Tuning a minibinder against cytochrome b5

The target is cytochrome b5: MASENSTVDTAYTKFYTREEVAKHNNNTDLWFIIHNKVYNVTEFTTKYHPGGEEVLLEQGGQDCTEVFEDIGHSSDARELMEKFKIGE

The starting design is a 91-residue minibinder: SKERKIEVLESMFEIVDELVNGEVTLEKLQRIKDLAAELGASQIWQNLKHKVDRIMEWVKEGDEAYDEEIKKQLRRIRFFLLIELFAAREN

Co-folded model of the target and the binder:
């Protein structure tokens, strides 16, 4: 892209391919896709109840929209996830 | 209270994890429903109780054809509980 001035474009929204996201699937580098948005949830692996790391890793690097919305989630949970959004 | 909510969510997670990794029993499924009732009547807890009820129906039928679907649904409940537990701790 020839433009150096990015203050007026969507440069603040980083775009990732599903193949790139899929690489982020381990304890030190863990991403989710929910509703075509990318979330870096690596911090969850360190704040976790025993056994939950494996739960997170099962969804690592994947689109987990269906799983995330199957039951639904509290507004507190949805606000929490927004803190970890890194792109689309 | 926040502390009680966290205790209830932790208990539910541990029970569901046991169900995922071992024998699925009606006793443990009922315990999950009882704990969910302490968390309130909001739509997500009603949705959870409904899903557990469907799993209980499959268990009572005893048809092995449901075994994979039962575990799949339990893993989804486990993921749901984990995210809600994180939210409760961070709130």
């Amino acid at each position: 892209m020839a433009s150096e001035n990015s203050t007026v474009d969507t440069a603040y929204t980083k775009f990732y391919t599903r193949e790139e996201v899929a690489k982020h699937n381990n304890n030190t580098d863990l991403w989710f896709i929910i509703h075509n948005k990318v979330y870096n949830v690596t911090e969850f692996t360190t704040k976790y109840h025993p056994g939950g790391e494996e739960v997170l890793l099962e969804q690592g690097g994947q689109d987990c929209t269906e799983v995330f919305e199957d039951i639904g989630h509290s507004s507190d949970a949805r606000e929490l996830m927004e803190k970890f959004k890194i792109g689309e | 209270s926040k502390e009680r909510k966290i205790e209830v969510l932790e208990s539910m997670f541990e029970i569901v994890d046991e169900l995922v990794n071992g024998e699925v029993t009606l006793e443990k499924l009922q315990r999950i429903k009882d704990l969910a009732a302490e968390l309130g009547a909001s739509q997500i807890w009603q949705n959870l109780k409904h899903k557990v009820d469907r799993i209980m129906e499959w268990v009572k039928e005893g048809d092995e054809a449901y075994d994979e679907e039962i575990k799949k649904q339990l893993r989804r409940i486990r993921f749901f509980l984990l995210i809600e537990l994180f939210a409760a701790r961070e709130n």

The target site combines hydrophobic helix residues, including Phe44, Val55, Leu56 and Phe68, with acidic Glu58 and Asp70 and a loop running from Ile71 to Ser74. The binder meets it mainly through helix 4, with help from helices 1 and 3.

All structures and binding outcomes here are computer predictions rather than measurements. Each round makes an edit to the baseline, the best binder so far, and the edit carries forward only if it ranks better.

1. Problem: What does E57D, a shorter acid in helix 3, do? Solution: Predicted binding is about the same. Neither Glu57 nor Asp57 holds a steady contact with the target, which probably explains the indifference.

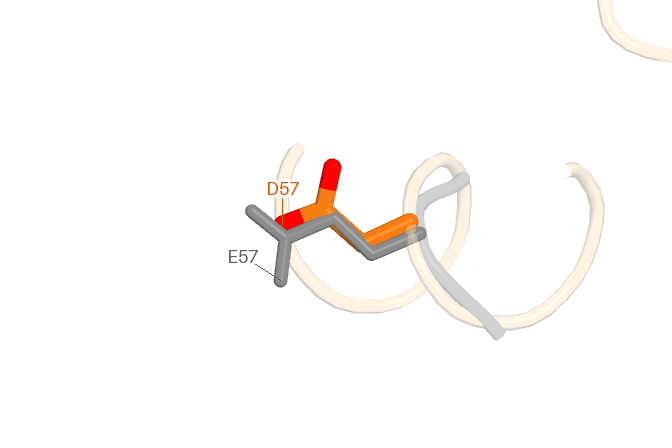
E57D, with the old side chain gray and the new one orange; target residues, blue in close-ups, are too distant to appear here. These views use one predicted model apiece and draw its polar contacts as dashes; only those that persist from model to model count as bonds in the text.

2. Problem: How does I44N, a polar swap in helix 3, fare? Solution: It ranks worse. The binder's Ile44 rests against target Gly72, His73 and Ser74, whereas Asn44 only grazes that loop, and binder Phe80 loses touch with Gly72. A small amide seems to cover this surface less well than a hydrocarbon.

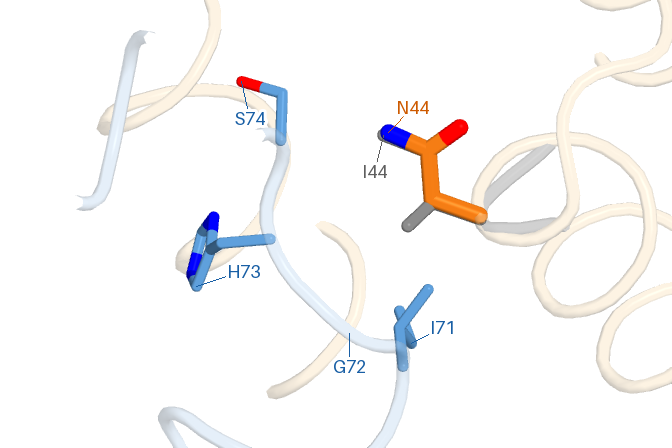
I44N beside target Ile71, Gly72, His73 and Ser74.

3. Problem: What happens when F79Y adds a hydroxyl in helix 4? Solution: The edit is predicted to impair binding. Tyr79 keeps Phe79's contacts with target Val55, Gln59, Val67 and Phe68 but loses Phe32. The hydroxyl may fit poorly in this largely nonpolar pocket, and a new salt bridge from binder Arg75 to target Glu58 does not compensate.

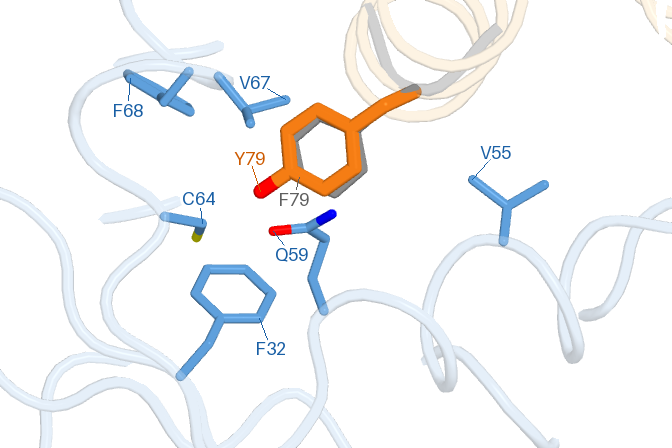
F79Y among target Phe32, Val55, Gln59, Val67 and Phe68.

4. Problem: Does A37D, which adds a charge to helix 2, matter? Solution: The ranking hardly moves. Neither alanine nor aspartate steadily engages the target, so the charge has no evident partner there.

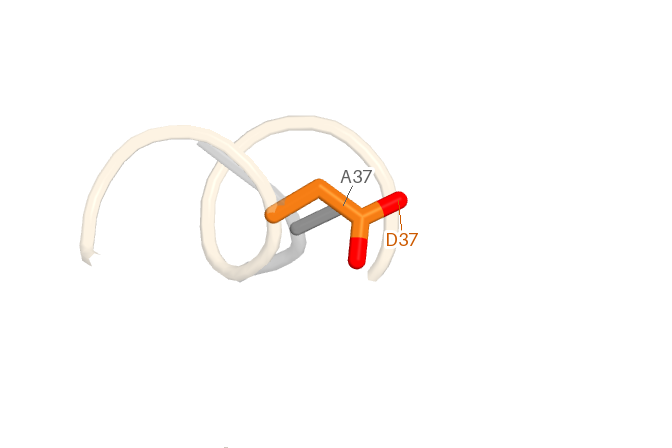
A37D, with no target residue near enough to draw.

5. Problem: What comes of I44L, which moves a side-chain branch in helix 3? Solution: The predicted effect is neutral. Leu44 keeps isoleucine's contacts with target Gly72, His73 and Ser74 and adds Ile71. Either branched hydrocarbon appears to suit the loop.

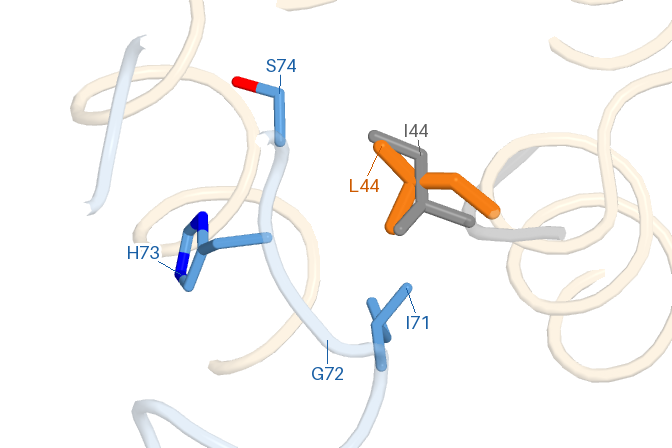
I44L against the target loop from Ile71 to Ser74.

6. Problem: How does E10N, removing a charge from helix 1, compare? Solution: It ranks level with the baseline. Glu10 leans on target His49, while Asn10 hydrogen-bonds to it. Binder Glu90 also trades its salt bridge with target Lys47 for a hydrogen bond to Tyr48, so gains and losses may cancel.

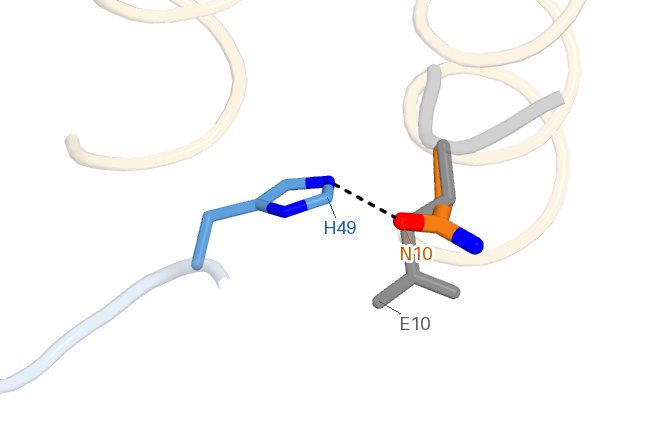
E10N next to target His49.

7. Problem: What does I44Q, a long amide in helix 3, bring? Solution: Predicted affinity is far lower. Gln44 hydrogen-bonds to the backbone of target Gly72 but gives up isoleucine's packing along the loop. Binder Phe80 and Glu84 also lose packing against target Gly72 and Ser74, respectively. Together with asparagine and leucine, this suggests that nonpolar coverage matters more here than a hydrogen bond.

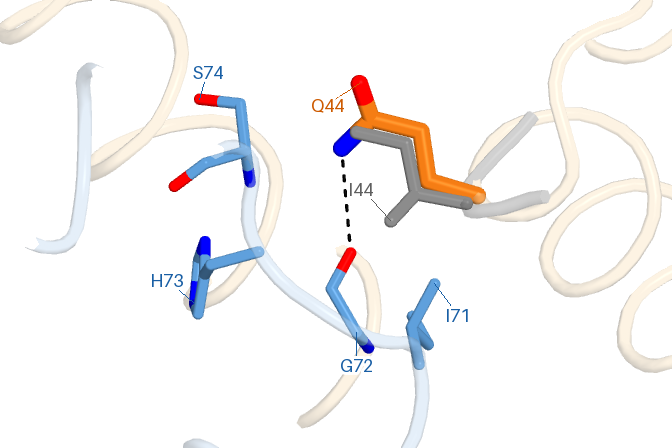
I44Q with target Ile71, Gly72, His73 and Ser74.

8. Problem: What if F86M replaces a ring in helix 4 with a flexible chain? Solution: Predicted binding is essentially unchanged. Phe86 touches target Phe44, Lys47, Tyr48 and Leu56. Met86 retains Phe44 and Tyr48 and exchanges the others for Leu80, apparently an even trade between bulky side chains.

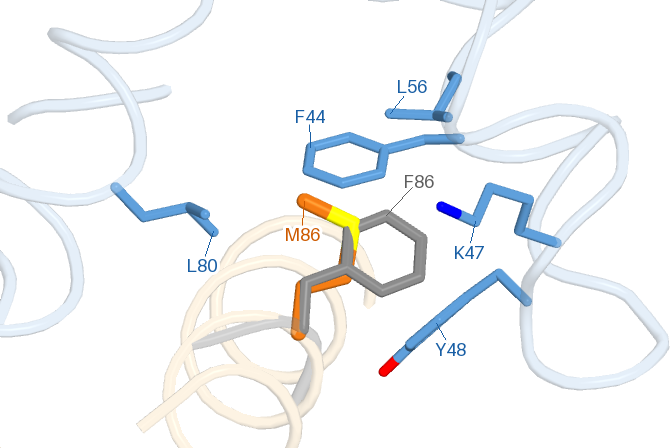
F86M among target Phe44, Lys47, Tyr48, Leu56 and Leu80.

9. Problem: And F86A, which leaves a methyl group at that position? Solution: It is predicted to improve binding and joins the baseline. Ala86 touches only target Phe44 and Tyr48, but binder Phe79 now reaches target Leu56, binder Leu82 reaches Phe44, and binder Arg75 meets Glu58. Some contacts go, including the salt bridge from binder Glu90 to target Lys47. Less bulk may let helix 4 settle more snugly.

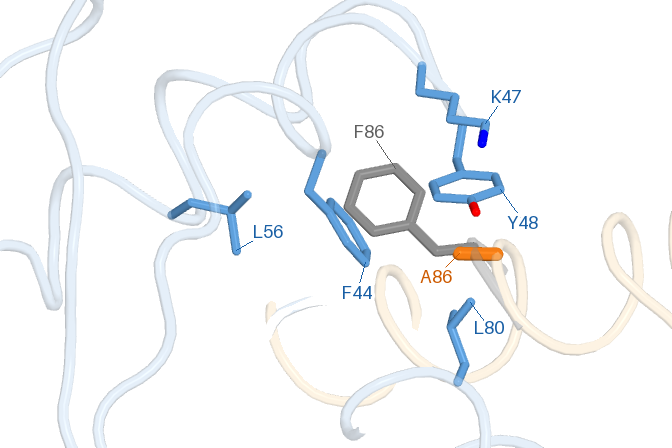
F86A with target Phe44, Lys47, Tyr48, Leu56 and Leu80.

10. Problem: How does R78D, a charge reversal in helix 4, turn out? Solution: The predicted effect is negative. Asp78 still touches target Val55 but loses Arg78's salt bridge to target Glu58, which it may repel. Binder Arg75 takes over the bridge, yet binder Phe13 and Phe79 both lose contact with Val55.

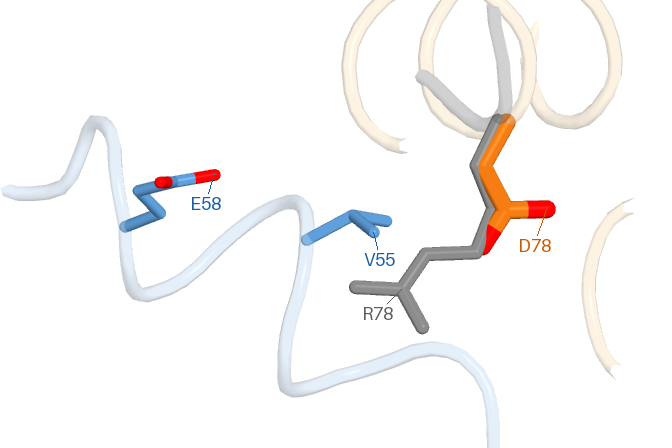
R78D beside target Val55 and Glu58.

11. Problem: What does A86Y, putting a phenol ring in helix 4, do? Solution: The design is predicted to bind worse. Tyr86 adds target Lys47 to alanine's contacts, but binder Phe79 loses target Leu56 and binder Leu82 loses target Phe44. Those contacts arrived in round 9, supporting the idea that bulk here holds neighbouring side chains off the target.

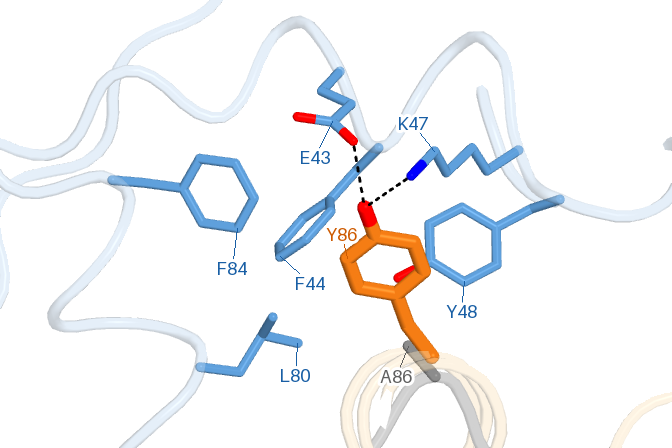
A86Y near target Phe44, Lys47, Tyr48 and Leu80.

12. Problem: How does F80H, a smaller, polar ring in helix 4, perform? Solution: It ranks far worse. Phe80 lies against target Ile71, Gly72 and His73. His80 swaps the Gly72 packing for a backbone hydrogen bond, and binder Leu48 loses Ile71. As at binder position 44, a polar bond seems a poor substitute for nonpolar coverage.

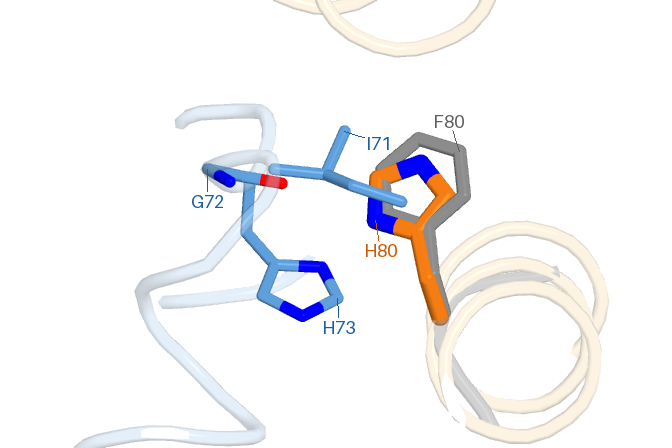
F80H against target Ile71, Gly72 and His73.

13. Problem: What follows from E90D, a shorter acid at the end of helix 4? Solution: Predicted affinity is higher, and the edit enters the baseline. Both Glu90 and Asp90 hydrogen-bond to target Tyr48, touch Tyr48 and Leu80, and form a salt bridge with Lys83. The contacts do not explain the gain.

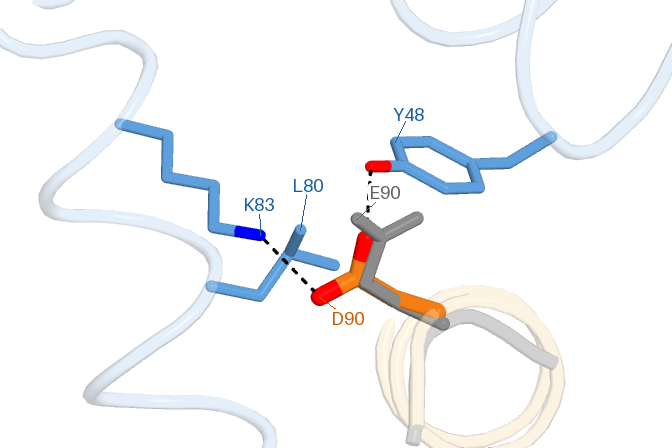
E90D with target Tyr48, Leu80 and Lys83.

14. Problem: What about F79V, a compact hydrophobic side chain in helix 4? Solution: The predicted effect is strongly negative. Phe79 spans target Phe32, Val55, Leu56, Gln59, Val67 and Phe68, while Val79 reaches only Val55. Valine presumably leaves much of the pocket empty.

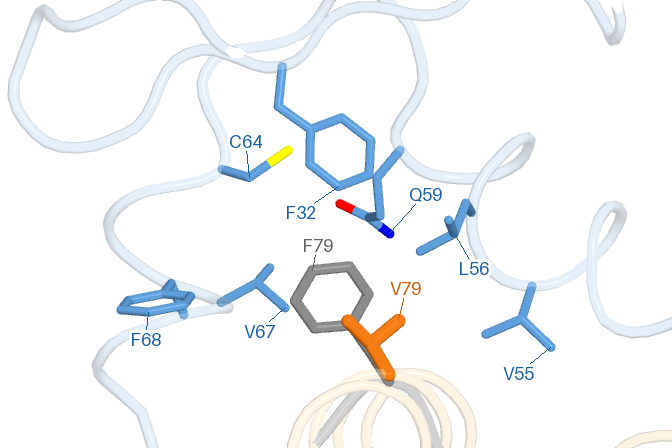
F79V among target Phe32, Val55, Leu56, Gln59, Val67 and Phe68.

15. Problem: Where does F80I, trading a ring for a branched chain in helix 4, rank? Solution: Far worse than the baseline. Ile80 keeps target Ile71 and His73 but loses Gly72. Histidine loses that packing too, so the loop seems to favor a broad, flat, nonpolar face.

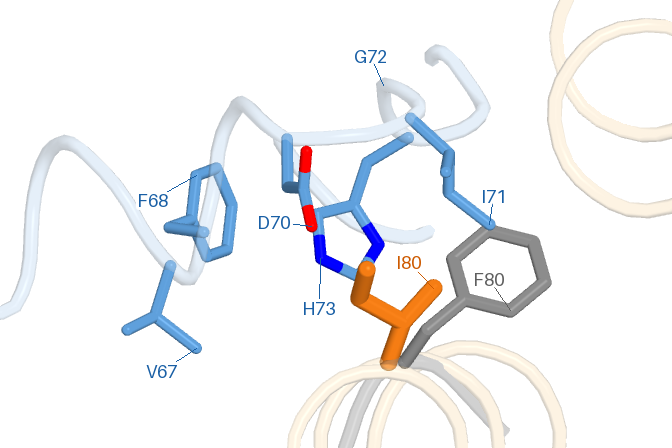
F80I beside target residues including Ile71, Gly72 and His73.

16. Problem: What happens when L82Q places an amide in helix 4? Solution: It is predicted to impair binding severely. Gln82 keeps leucine's contacts with target Phe44, His49, Val55 and Leu56 and adds a hydrogen bond to the Gly52 backbone. The contacts alone do not account for the drop, but stripping water from an amide in such oily surroundings is a plausible cost.

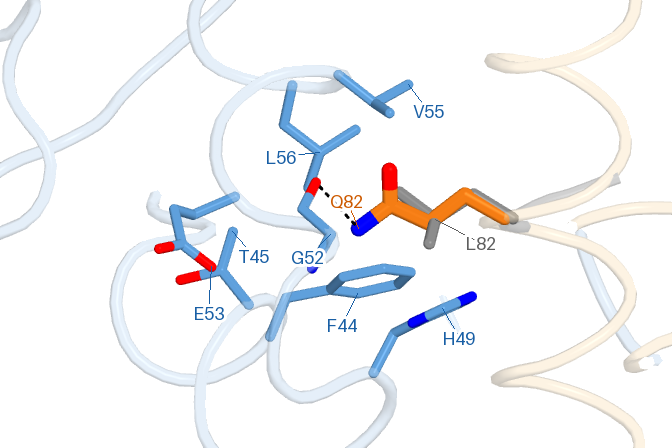
L82Q among target Phe44, His49, Gly52, Val55 and Leu56.

17. Problem: Does N91Q, lengthening the binder's C-terminal side chain, make a difference? Solution: Predicted affinity holds about steady. Asn91 hydrogen-bonds to target Asp76, whereas Gln91 simply rests against it. That bond may contribute little at the end of the chain.

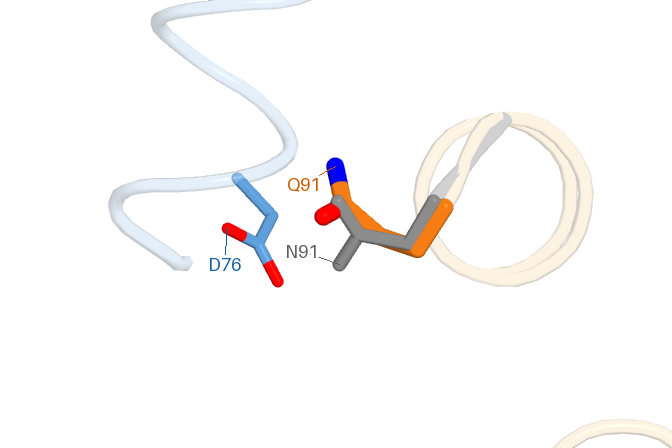
N91Q next to target Asp76.

18. Problem: What does V16A, trimming a side chain in helix 1, do? Solution: The design ranks about the same. Neither Val16 nor Ala16 has a lasting target contact, so the interface probably feels little of the edit.

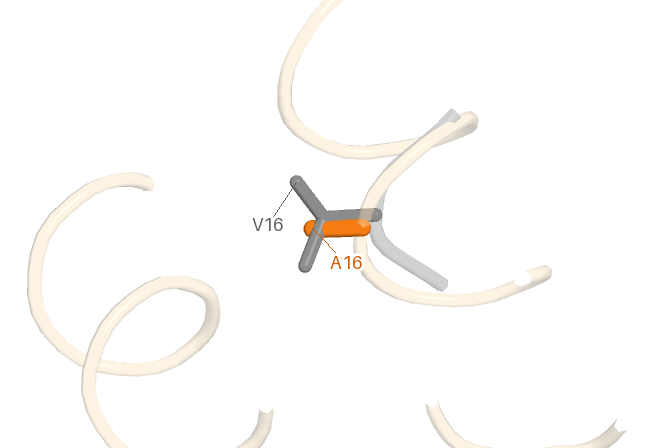
V16A, with no target residue within drawing range.

The best design carries F86A and E90D: SKERKIEVLESMFEIVDELVNGEVTLEKLQRIKDLAAELGASQIWQNLKHKVDRIMEWVKEGDEAYDEEIKKQLRRIRFFLLIELAAARDN

It ranks far better than the starting design, and its interface is predicted with confidence.

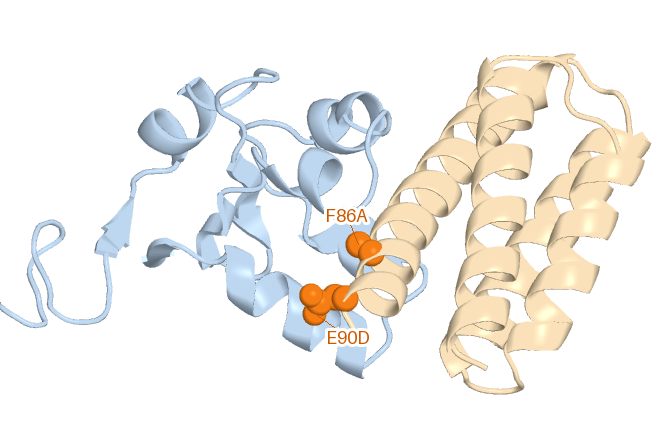
The final complex, with the target pale blue, the binder pale orange and the changed side chains, Ala86 and Asp90, as orange spheres.

What does this target want? The predictions favor a hydrophobic core on binder helix 4: Phe79 in the pocket around target Phe32 and Phe68, Phe80 against the Ile71 to His73 stretch, and Leu82 beside target Phe44 and Leu56. From helix 3, binder position 44 covers the target loop best with isoleucine or leucine.

Around that core, they favor positively charged Arg78 opposite target Glu58, a small alanine at binder position 86, and aspartate over glutamate at 90. Binder Lys51 and Arg76 pair with target Asp70, and binder Glu84 hydrogen-bonds to target His73 and Ser74, though no round tests them. The edits tried at binder positions 10, 16, 37, 57 and 91 matter little.

The predictions argue against polar side chains at binder positions 44, 80 and 82, even when they add a hydrogen bond. They also disfavor replacing the rings at 79 or 80 with branched chains, adding a hydroxyl at 79, placing an acid at 78, or restoring bulk at 86.